# Fitting a nanobody to the helices of RelE

A phenylalanine sits on one of the helices of RelE, an addiction module toxin from Pseudomonadota. Around its ring lie other hydrophobic side chains and a scattering of lysines and arginines. This mix of oily and charged surface is the site for our nanobody, a single antibody domain of 124 residues.

The RelE target sequence: MKIQILETAELGIRWMKRYFLSNPQLHSADAFHNYNSAKKLLKEHPYTGEKYESHDEVRELNISKTTFSILYTFKLDTIYIMDIRDQRGNRSADALKKYTTELRKKYDL

The starting nanobody: QVQLQESGGGLVQAGGSLRLSCAASGRAYALAPIGWFRQAPGKEREFVAAVTTDDDDTYYADSVKGRFTISRDNAKNTVFLQMNSLKPEDTAVYYCAGALIVLGLFNPDDYDYWGKGTQVTVSS

Modelled complex:
């Protein structure tokens, strides 16, 4: 399967990168390695992320040893990374469902 | 954390070939793209080629397509740039670069680690 990073996810990726690079006491190389490993896992096993409650098409995969997760869907042969979410942001289930529905509509997913 | 060291530069006649190597050390396992940039005197750094380490996909600047080949060794600690059919306009300092995340492959500002560069001079 292929990975496509949507524009909405690029902002989250750049924020996560800045966060870890600005904190050298954290194991930033391991965090990015775990992010890249999570992407590889999705390419081989697209169903490995947990379904968010009330979503049939959207999944979330935690990035090991971080507070970040990959919010994604997949269609045909492509994994669409929709967002990189900092789980400390504390969105309600309803707000997250509305957000992901809007993203899928925006990108015809 | 990550160190990159280029080798294989030198003087070569037009039409000739040269192979650059980039040895990655330290936490190099974390690099997502590794690539090559070059800078000619009086010009900005420009993208040459890159490989993404998770799928081994390769990317090339239009000016080098069909002449240059980027590859990785089986141990994935070394990246090579095979340069064939060299032209005087290929004369530059060649830099190996790596990043922790794949974003803009063609933009030097998206690369986090840089080698010191190796001079390639193509004489007519």
């Amino acid at each position: 399967m292929k990975i496509q990073i949507l524009e909405t996810a690029e902002l989250g990726i750049r924020w996560m990168k800045r966060y870890f690079l600005s904190n050298p006491q954290l194991h930033s190389a391991d965090a990015f390695h775990n992010y890249n490993s999570a992407k590889k896992l999705l390419k081989e096993h697209p169903y490995t992320g947990e379904k968010y409650e009330s979503h049939d098409e959207v999944r979330e995969l935690n990035i090991s040893k971080t507070t970040f997760s990959i919010l994604y869907t997949f269609k045909l042969d492509t994994i669409y990374i929709m967002d990189i979410r900092d789980q400390r942001g504390n969105r309600s289930a309803d707000a997250l469902k509305k957000y992901t529905t809007e993203l899928r509509k925006k990108y015809d997913l | 954390q990550v160190q990159l060291q280029e080798s294989g530069g030198g003087l070569v006649q037009a039409g000739g070939s040269l192979r650059l190597s980039c040895a990655a050390s330290g936490r190099a396992y974390a690099l997502a793209p590794i690539g090559w940039f070059r800078q000619a005197p009086g010009k900005e750094r420009e993208f040459v080629a890159a490989v993404t380490t998770d799928d081994d996909d390769t990317y090339y600047a239009d000016s080098v397509k069909g002449r240059f080949t980027i590859s990785r060794d089986n141990a994935k600690n070394t990246v090579f740039l095979q340069m064939n059919s060299l032209k005087p306009e290929d004369t530059a300092v060649y830099y190996c670069a790596g990043a922790l995340i794949v974003l803009g492959l063609f933009n030097p500002d998206d690369y986090d680690y840089w080698g010191k560069g190796t001079q390639v001079t193509v004489s007519s």

Every structure and outcome here is computed, with no laboratory measurement behind it. Numbering runs sequentially along each chain and follows no antibody scheme. Residues belong to the nanobody unless identified as RelE's or the target's.

At the start, the nanobody's third binding loop, CDR3, places Leu100 and Ile101 against that phenylalanine, RelE's Phe32. Leu103 rests nearby, while Asp110 and Asp112 pair with the target's Arg14 and Lys17. CDR1 lies along RelE's Ala29, Asp30 and His33. Each variant is compared with the reference, the best design so far, which is initially this starting nanobody.

## Asp112→Tyr

What happens when an acid in CDR3 becomes aromatic?

Result: The substitution is predicted to weaken binding. Asp112 forms a salt bridge with RelE's Lys17, and the tyrosine variant has no reliable modelled pose. A neutral ring cannot supply the negative charge, which probably explains the loss.

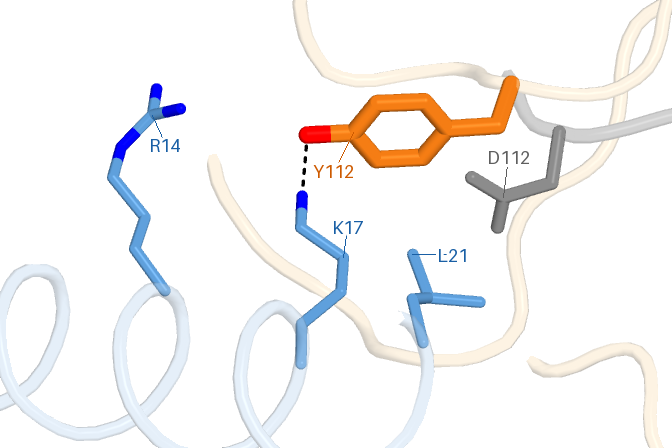
Asp112→Tyr near RelE's Arg14, Lys17 and Leu21, with the old side chain gray, the new one orange and target residues blue. Only one of the repeated predictions is pictured each time, with dashes for its possible hydrogen bonds; a bond that most other predictions lack is treated as absent in the text.

## Ala32→Val, Leu100→Tyr, Ile101→Lys and Asp112→Phe

How does the nanobody respond to one substitution in CDR1 and three in CDR3?

Result: This is a predicted loss, with no dependable pose. In the reference, Ile101 nestles among RelE's Ile13, Lys17, Phe32 and Tyr35, a largely hydrophobic setting that probably disfavors a charged lysine. The variant also removes Asp112's charge and enlarges Ala32 and Leu100, so no single substitution can be blamed.

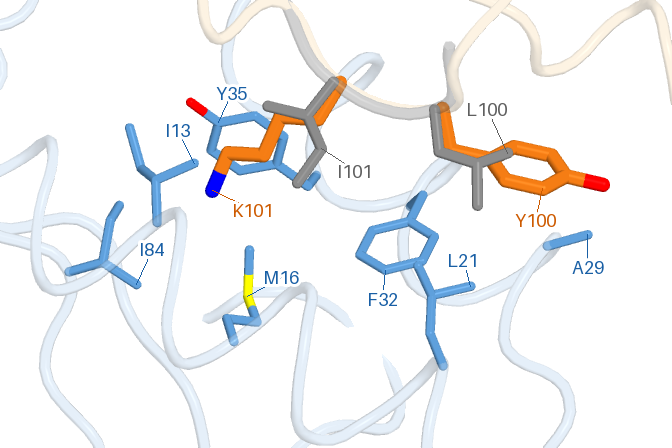
Ile101→Lys and Leu100→Tyr laid onto the earlier design's pose, near RelE's Ile13, Leu21, Phe32 and Tyr35.

## Leu100→His

What does a polar ring do in place of this CDR3 leucine?

Result: Predicted binding is about the same, so Leu100 stays. Histidine also lies against RelE's Phe32 and keeps the backbone hydrogen bond to the target's Asn36. Its flat ring apparently covers the phenylalanine about as well as leucine does.

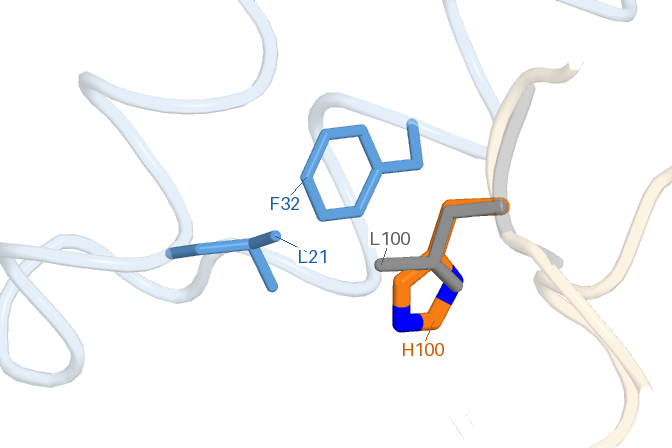
Leu100→His beside RelE's Leu21 and Phe32.

## Leu100→Phe and Asp110→Gln

How does CDR3 fare with an added aromatic ring and an acid turned neutral?

Result: No clear change in binding is predicted, and the reference stands. Phe100 contacts RelE's Ala29 as well as Phe32, but loses the backbone hydrogen bond to the target's Asn36. Gln110 gives up the salt bridge to RelE's Arg14 and only grazes its Lys17, which gains a backbone hydrogen bond with Ile101. These changes may offset one another.

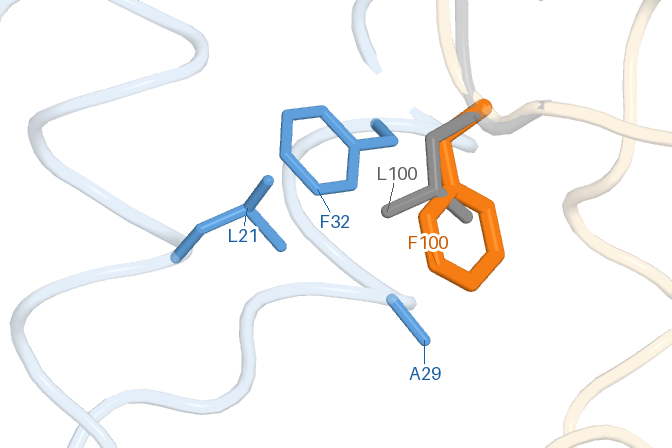
Leu100→Phe among RelE's Leu21, Ala29 and Phe32.

## Tyr29→Arg, Leu100→Lys, Leu103→Tyr and Asp110→Glu

What follows from making CDR1 and CDR3 more polar?

Result: The variant is expected to be a weaker binder, and it cannot be placed with confidence. In the reference, Tyr29 hydrogen bonds to RelE's Asp30, Leu100 covers its Phe32, and Leu103 leans on its Ile13 and Arg14. Adding positive charge near an already basic surface may be unfavorable, though the individual effects remain unknown.

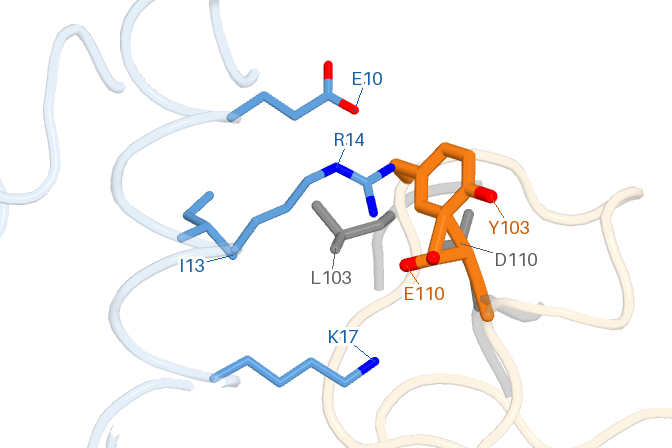
Leu103→Tyr and Asp110→Glu laid onto the earlier design's pose, near RelE's Glu10, Ile13, Arg14 and Lys17.

## Tyr29→Phe and Ala30→Ile

What if CDR1 becomes more hydrophobic?

Result: Binding is predicted to stay level, and neither substitution is kept. Without the hydroxyl, Phe29 loses the hydrogen bond to RelE's Asp30 and merely brushes its His33. Ile30 has less contact with the target's Ala29 than alanine did, and Arg27 stops packing there. That all this costs so little suggests these contacts are secondary.

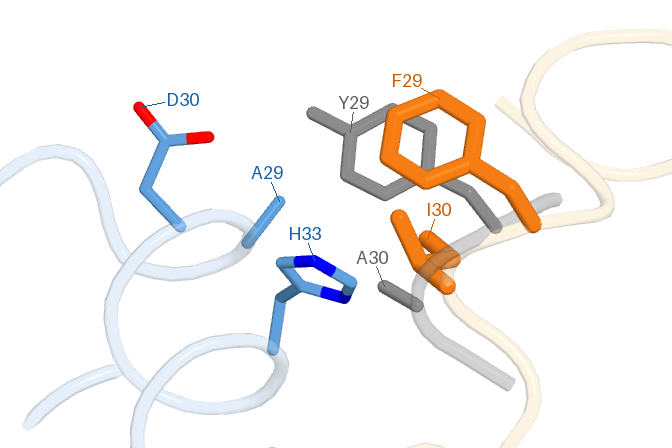
Ala30→Ile and Tyr29→Phe beside RelE's Ala29, Asp30 and His33.

## Val102→Ala

What comes of trimming a valine in CDR3?

Result: This substitution is predicted to strengthen binding, and Ala102 joins the reference. Neither residue makes steady contact with the target, but Leu100 now reaches RelE's Leu21. Removing a branched side chain may let the loop settle differently, an indirect benefit for its neighbors.

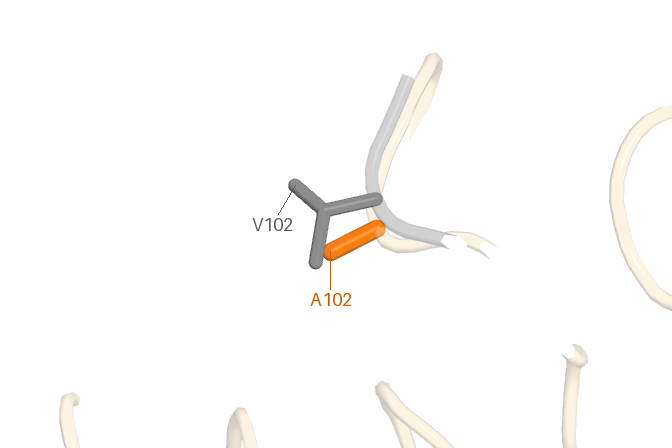
Val102→Ala, with no target residue close enough to be drawn.

## Asp54→Ile and Asp110→Glu

How does a hydrophobic residue in CDR2 combine with a longer acid in CDR3?

Result: The pair brings a predicted gain, and both are carried forward. Asp54 had no lasting target contact, whereas Ile54 packs against RelE's Asn36 and Lys40 and makes a backbone hydrogen bond to that lysine. Neighboring Asp55 gains a salt bridge with the target's Lys43.

Glu110 keeps the salt bridge to RelE's Arg14 but loses the backbone hydrogen bond to its Lys17, while Ile101 gains one. A lysine's long carbon stem makes a good partner for isoleucine, so CDR2's new foothold is a plausible cause, although neither substitution is tested alone.

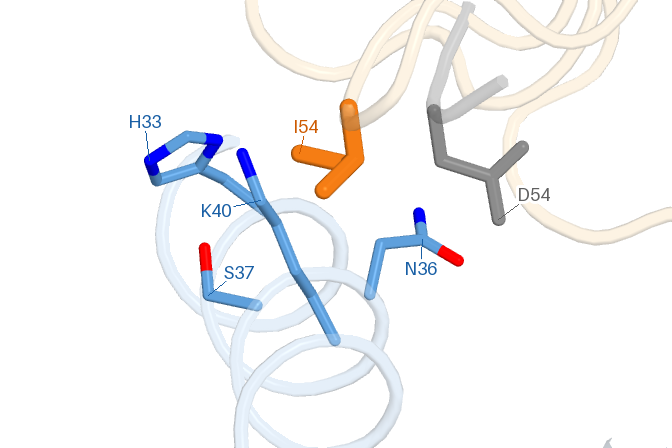
Asp54→Ile near RelE's His33, Asn36, Ser37 and Lys40.

## Ala32→Thr and Ile101→Trp

What is the effect of larger side chains in CDR1 and CDR3?

Result: The predicted loss is large. Thr32, like alanine, only skims RelE's Asn36. Trp101 keeps the target's Ile13 and Phe32, but exchanges packing on its Lys17 and Tyr35 for its Glu10 and Arg14. Leu103 loses contact with RelE's Ile5 and Ile13, and CDR1's contacts rearrange. The bulky ring seems to displace its neighbors, though threonine may share responsibility.

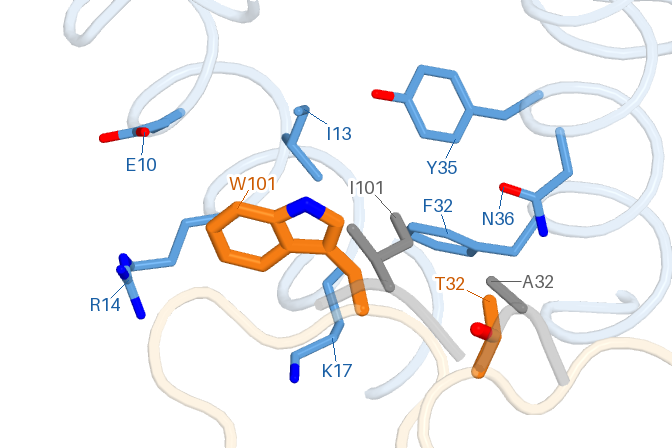
Ile101→Trp and Ala32→Thr with RelE's Glu10, Ile13, Arg14, Phe32, Tyr35 and Asn36.

## Ala30→Arg and Ile101→Phe

How do an arginine in CDR1 and a phenylalanine in CDR3 fare together?

Result: This variant is expected to be a much weaker binder, and no convincing pose emerges. A long, charged residue replaces the small Ala30 that rests on RelE's Ala29, while a rigid ring replaces Ile101 beside the target's Ile13 and Tyr35. Crowding at either position could be responsible.

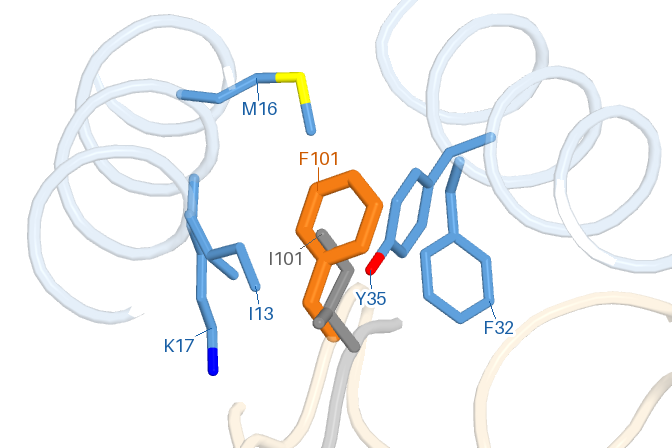
Ile101→Phe near RelE's Ile13, Met16, Lys17, Phe32 and Tyr35.

## Arg27→Lys, Ala32→Thr, Asp55→Ala and Leu100→Ile

What happens with substitutions spread over all three loops?

Result: Together they are predicted to weaken binding sharply, leaving the pose uncertain. Ala55 cannot form the salt bridge to RelE's Lys43. Ile100 moves a branch closer to the backbone where leucine met the target's Phe32, and Lys27 replaces an arginine that touched its Ala29. Thr32 appears in another large loss, but again with other substitutions, so its part is unresolved.

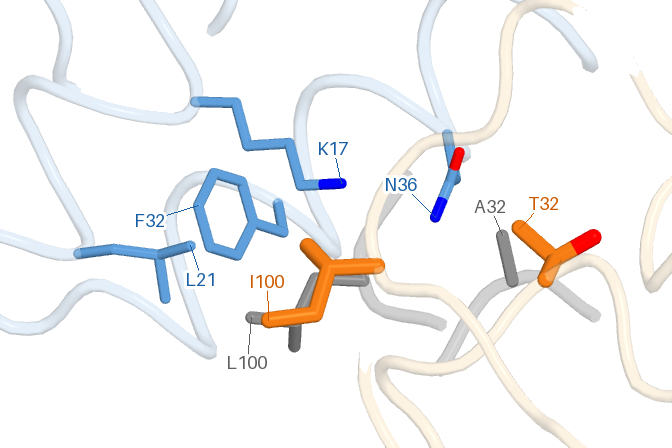
Leu100→Ile and Ala32→Thr near RelE's Lys17, Leu21, Phe32 and Asn36.

## Pro33→Ala

What does replacing the proline in CDR1 do?

Result: The variant is expected to be a stronger binder and becomes the reference. Position 33 has no steady target contact either way. Asp55 adds packing against RelE's Lys43, while Ile101 loses its backbone hydrogen bond to the target's Lys17. Releasing proline's backbone constraint may help the loops adjust, but the contacts alone do not explain the gain.

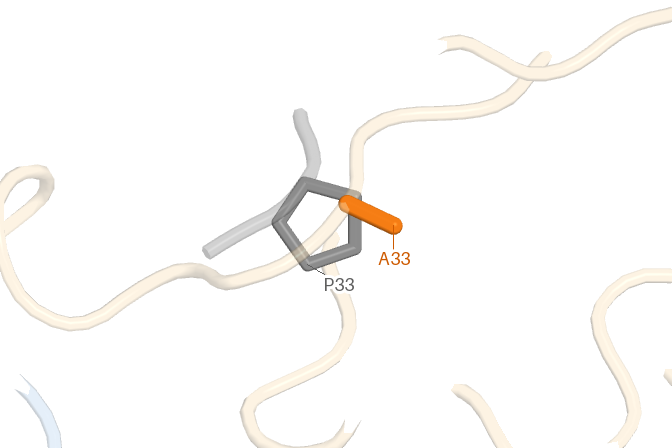
Pro33→Ala, with no target residue near enough to show.

## Leu100→Phe

How does this CDR3 phenylalanine perform alone, in the current reference?

Result: It is a predicted loss. Phe100 touches RelE's Leu21 as well as the Phe32 that leucine contacts, so the contacts offer no obvious explanation. The earlier neutral outcome came with Gln110 and a different reference, suggesting that this substitution's effect depends on its surroundings.

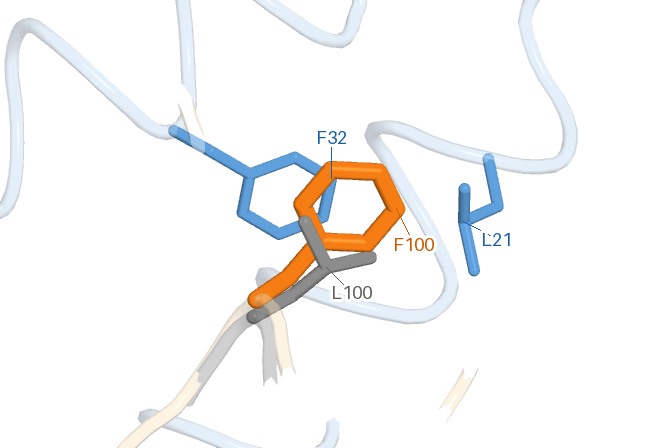
Leu100→Phe next to RelE's Leu21 and Phe32.

## Tyr29→Trp, Leu31→Tyr, Asp55→Ile and Ile101→Lys

What comes of enlarging CDR1 while changing the charge of CDR2 and CDR3?

Result: Predicted binding falls steeply, and no trustworthy pose is found. Ile55 cannot pair with the charge of RelE's Lys43, and Lys101 again puts a charge where isoleucine met the target's Ile13 and Phe32. Trp29 also lacks the hydroxyl that tyrosine offers RelE's Asp30, and Tyr31 adds bulk near its Asn36. Any of these could contribute.

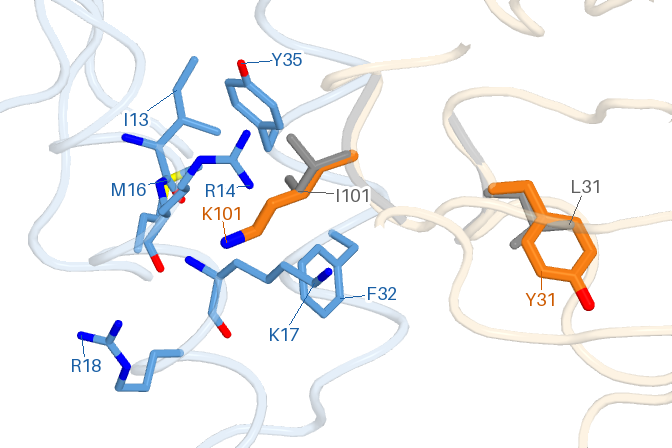
Ile101→Lys and Leu31→Tyr laid onto the earlier design's pose, with RelE's Ile13, Lys17, Phe32 and Tyr35.

## Ala32→Gly

What happens when this CDR1 position loses its methyl group?

Result: Binding is predicted to be essentially unchanged, so alanine stays. Both residues make only glancing contact with RelE's Asn36, and the methyl group appears to add little.

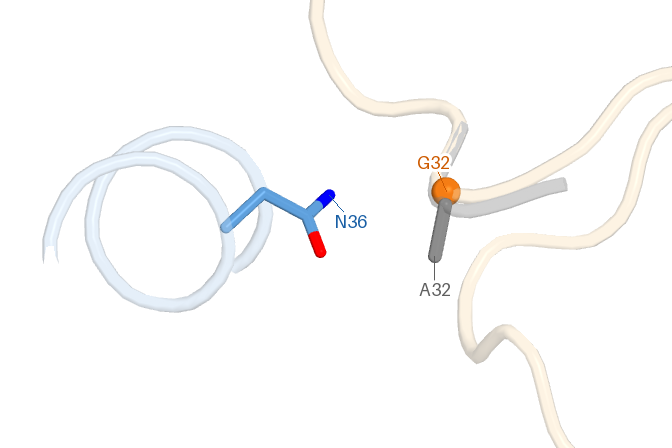
Ala32→Gly beside RelE's Asn36.

## Leu31→Thr

How does a smaller, polar residue do one position earlier in CDR1?

Result: The substitution is predicted to weaken binding. Leucine and threonine both scarcely reach RelE's Asn36, so direct contacts do not account for it. Leu31 may help support the loop's shape.

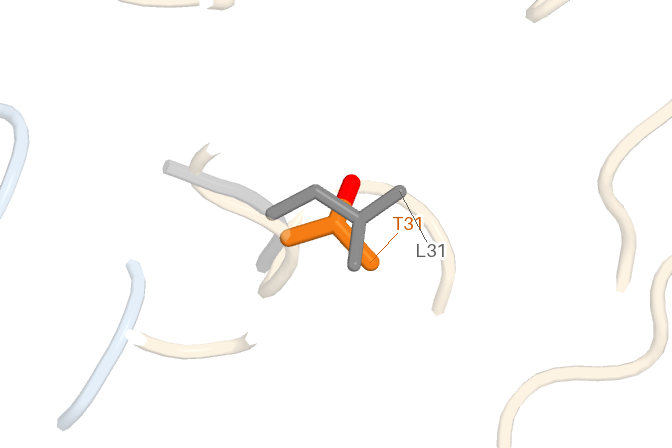
Leu31→Thr, with no target residue within drawing range.

## Ile101→Val

What does shortening this CDR3 side chain by one carbon do?

Result: The prediction shows neither gain nor loss, and Ile101 remains. Valine keeps the packing against RelE's Ile13, Lys17, Phe32 and Tyr35. A compact, branched hydrophobic side chain seems sufficient here.

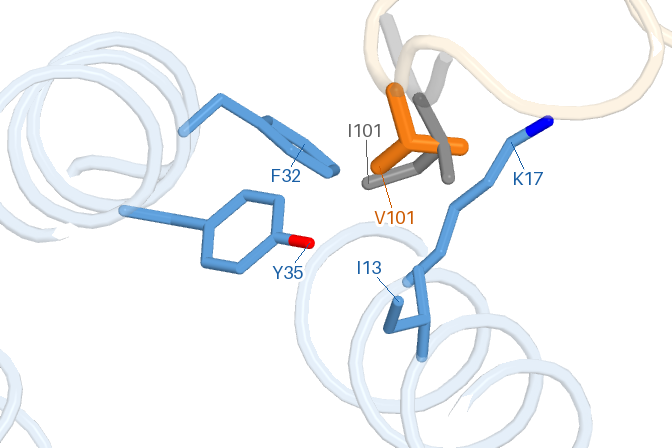
Ile101→Val among RelE's Ile13, Lys17, Phe32 and Tyr35.

## Asp57→Gly

What follows from swapping a CDR2 acid for glycine?

Result: Expected binding is about the same, and the variant is set aside. Neither residue holds a target contact. Ile54 stops packing against RelE's Lys39 and Asp55 against its Lys43, apparently at little cost.

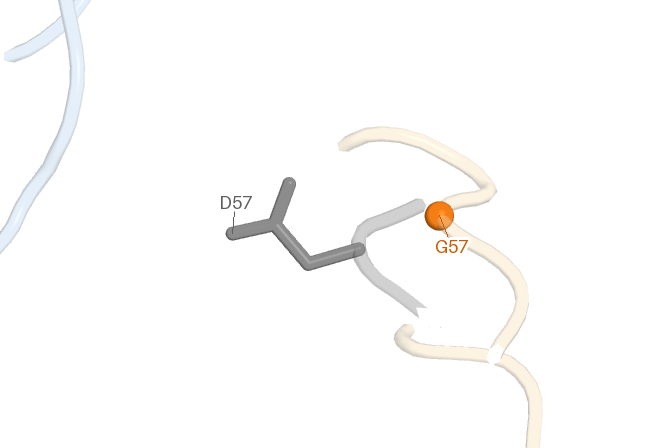
Asp57→Gly, with no target residue close enough to appear.

## Ala32→Gly, Ala99→Asn, Ile101→Val and Glu110→Asp

How do glycine in CDR1 and valine in CDR3 combine with two further CDR3 substitutions?

Result: The combination is predicted to strengthen binding and becomes the reference. Val101 preserves isoleucine's packing and adds a backbone hydrogen bond to RelE's Lys39. Leu100 regains its backbone hydrogen bond to the target's Asn36, and Tyr29 gains packing against its Asp30.

Asp110, the starting residue restored, keeps the salt bridge to RelE's Arg14. Gly32 still only grazes the target's Asn36, and position 99 makes no steady contact before or after. Gly32 and Val101 were each neutral alone, so the gain may come from Asn99, Asp110 or the combination.

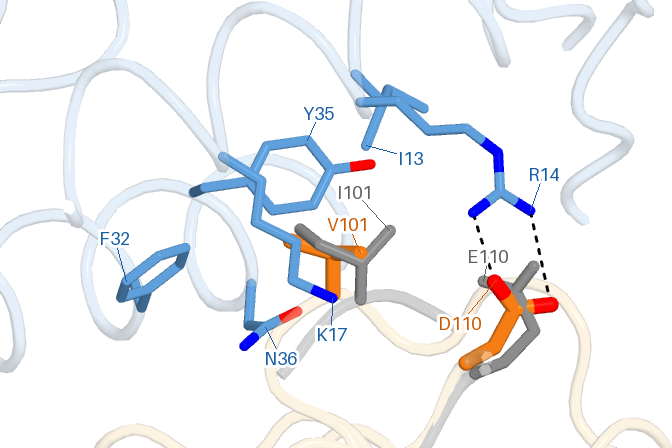
Ile101→Val and Glu110→Asp with RelE's Ile13, Arg14, Lys17, Phe32, Tyr35 and Asn36.

## The resulting nanobody

This last variant is the best overall. It carries Ala32→Gly, Pro33→Ala, Asp54→Ile, Ala99→Asn, Ile101→Val and Val102→Ala. Its modelled interface is confident, and it is predicted to bind far more strongly than the starting design.

The final sequence: QVQLQESGGGLVQAGGSLRLSCAASGRAYALGAIGWFRQAPGKEREFVAAVTTIDDDTYYADSVKGRFTISRDNAKNTVFLQMNSLKPEDTAVYYCAGNLVALGLFNPDDYDYWGKGTQVTVSS

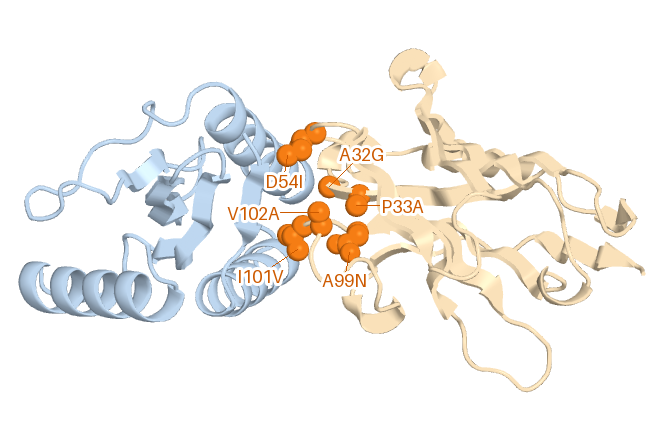
The whole final complex, with RelE pale blue, the nanobody pale orange and side chains that differ from the start as orange spheres.

## What RelE wants from a binder

The predictions favor compact hydrophobic side chains at the heart of CDR3. Leu100 covers RelE's Leu21 and Phe32, and histidine was also tolerated there. Isoleucine or valine at 101 fits among the target's Ile13, Phe32 and Tyr35, with Leu103 extending the patch toward its Ile5.

Around that core, they favor acids facing RelE's basic residues: Asp112 for its Lys17, aspartate or glutamate at 110 for its Arg14, and Asp55 for its Lys43. The evidence is clearest for Asp112. Ile54 adds packing along the target's Asn36, Lys39 and Lys40, while Tyr29 and Ala30 supply a seemingly more forgiving CDR1 edge. Away from direct contact, alanine is favored at 33 and 102.

The predictions argue against tyrosine at 112, threonine at 31 and, in the later reference, phenylalanine at 100. Aromatic rings or lysine at 101, and removal of Asp55's charge, also look best avoided, though each was seen only alongside other substitutions.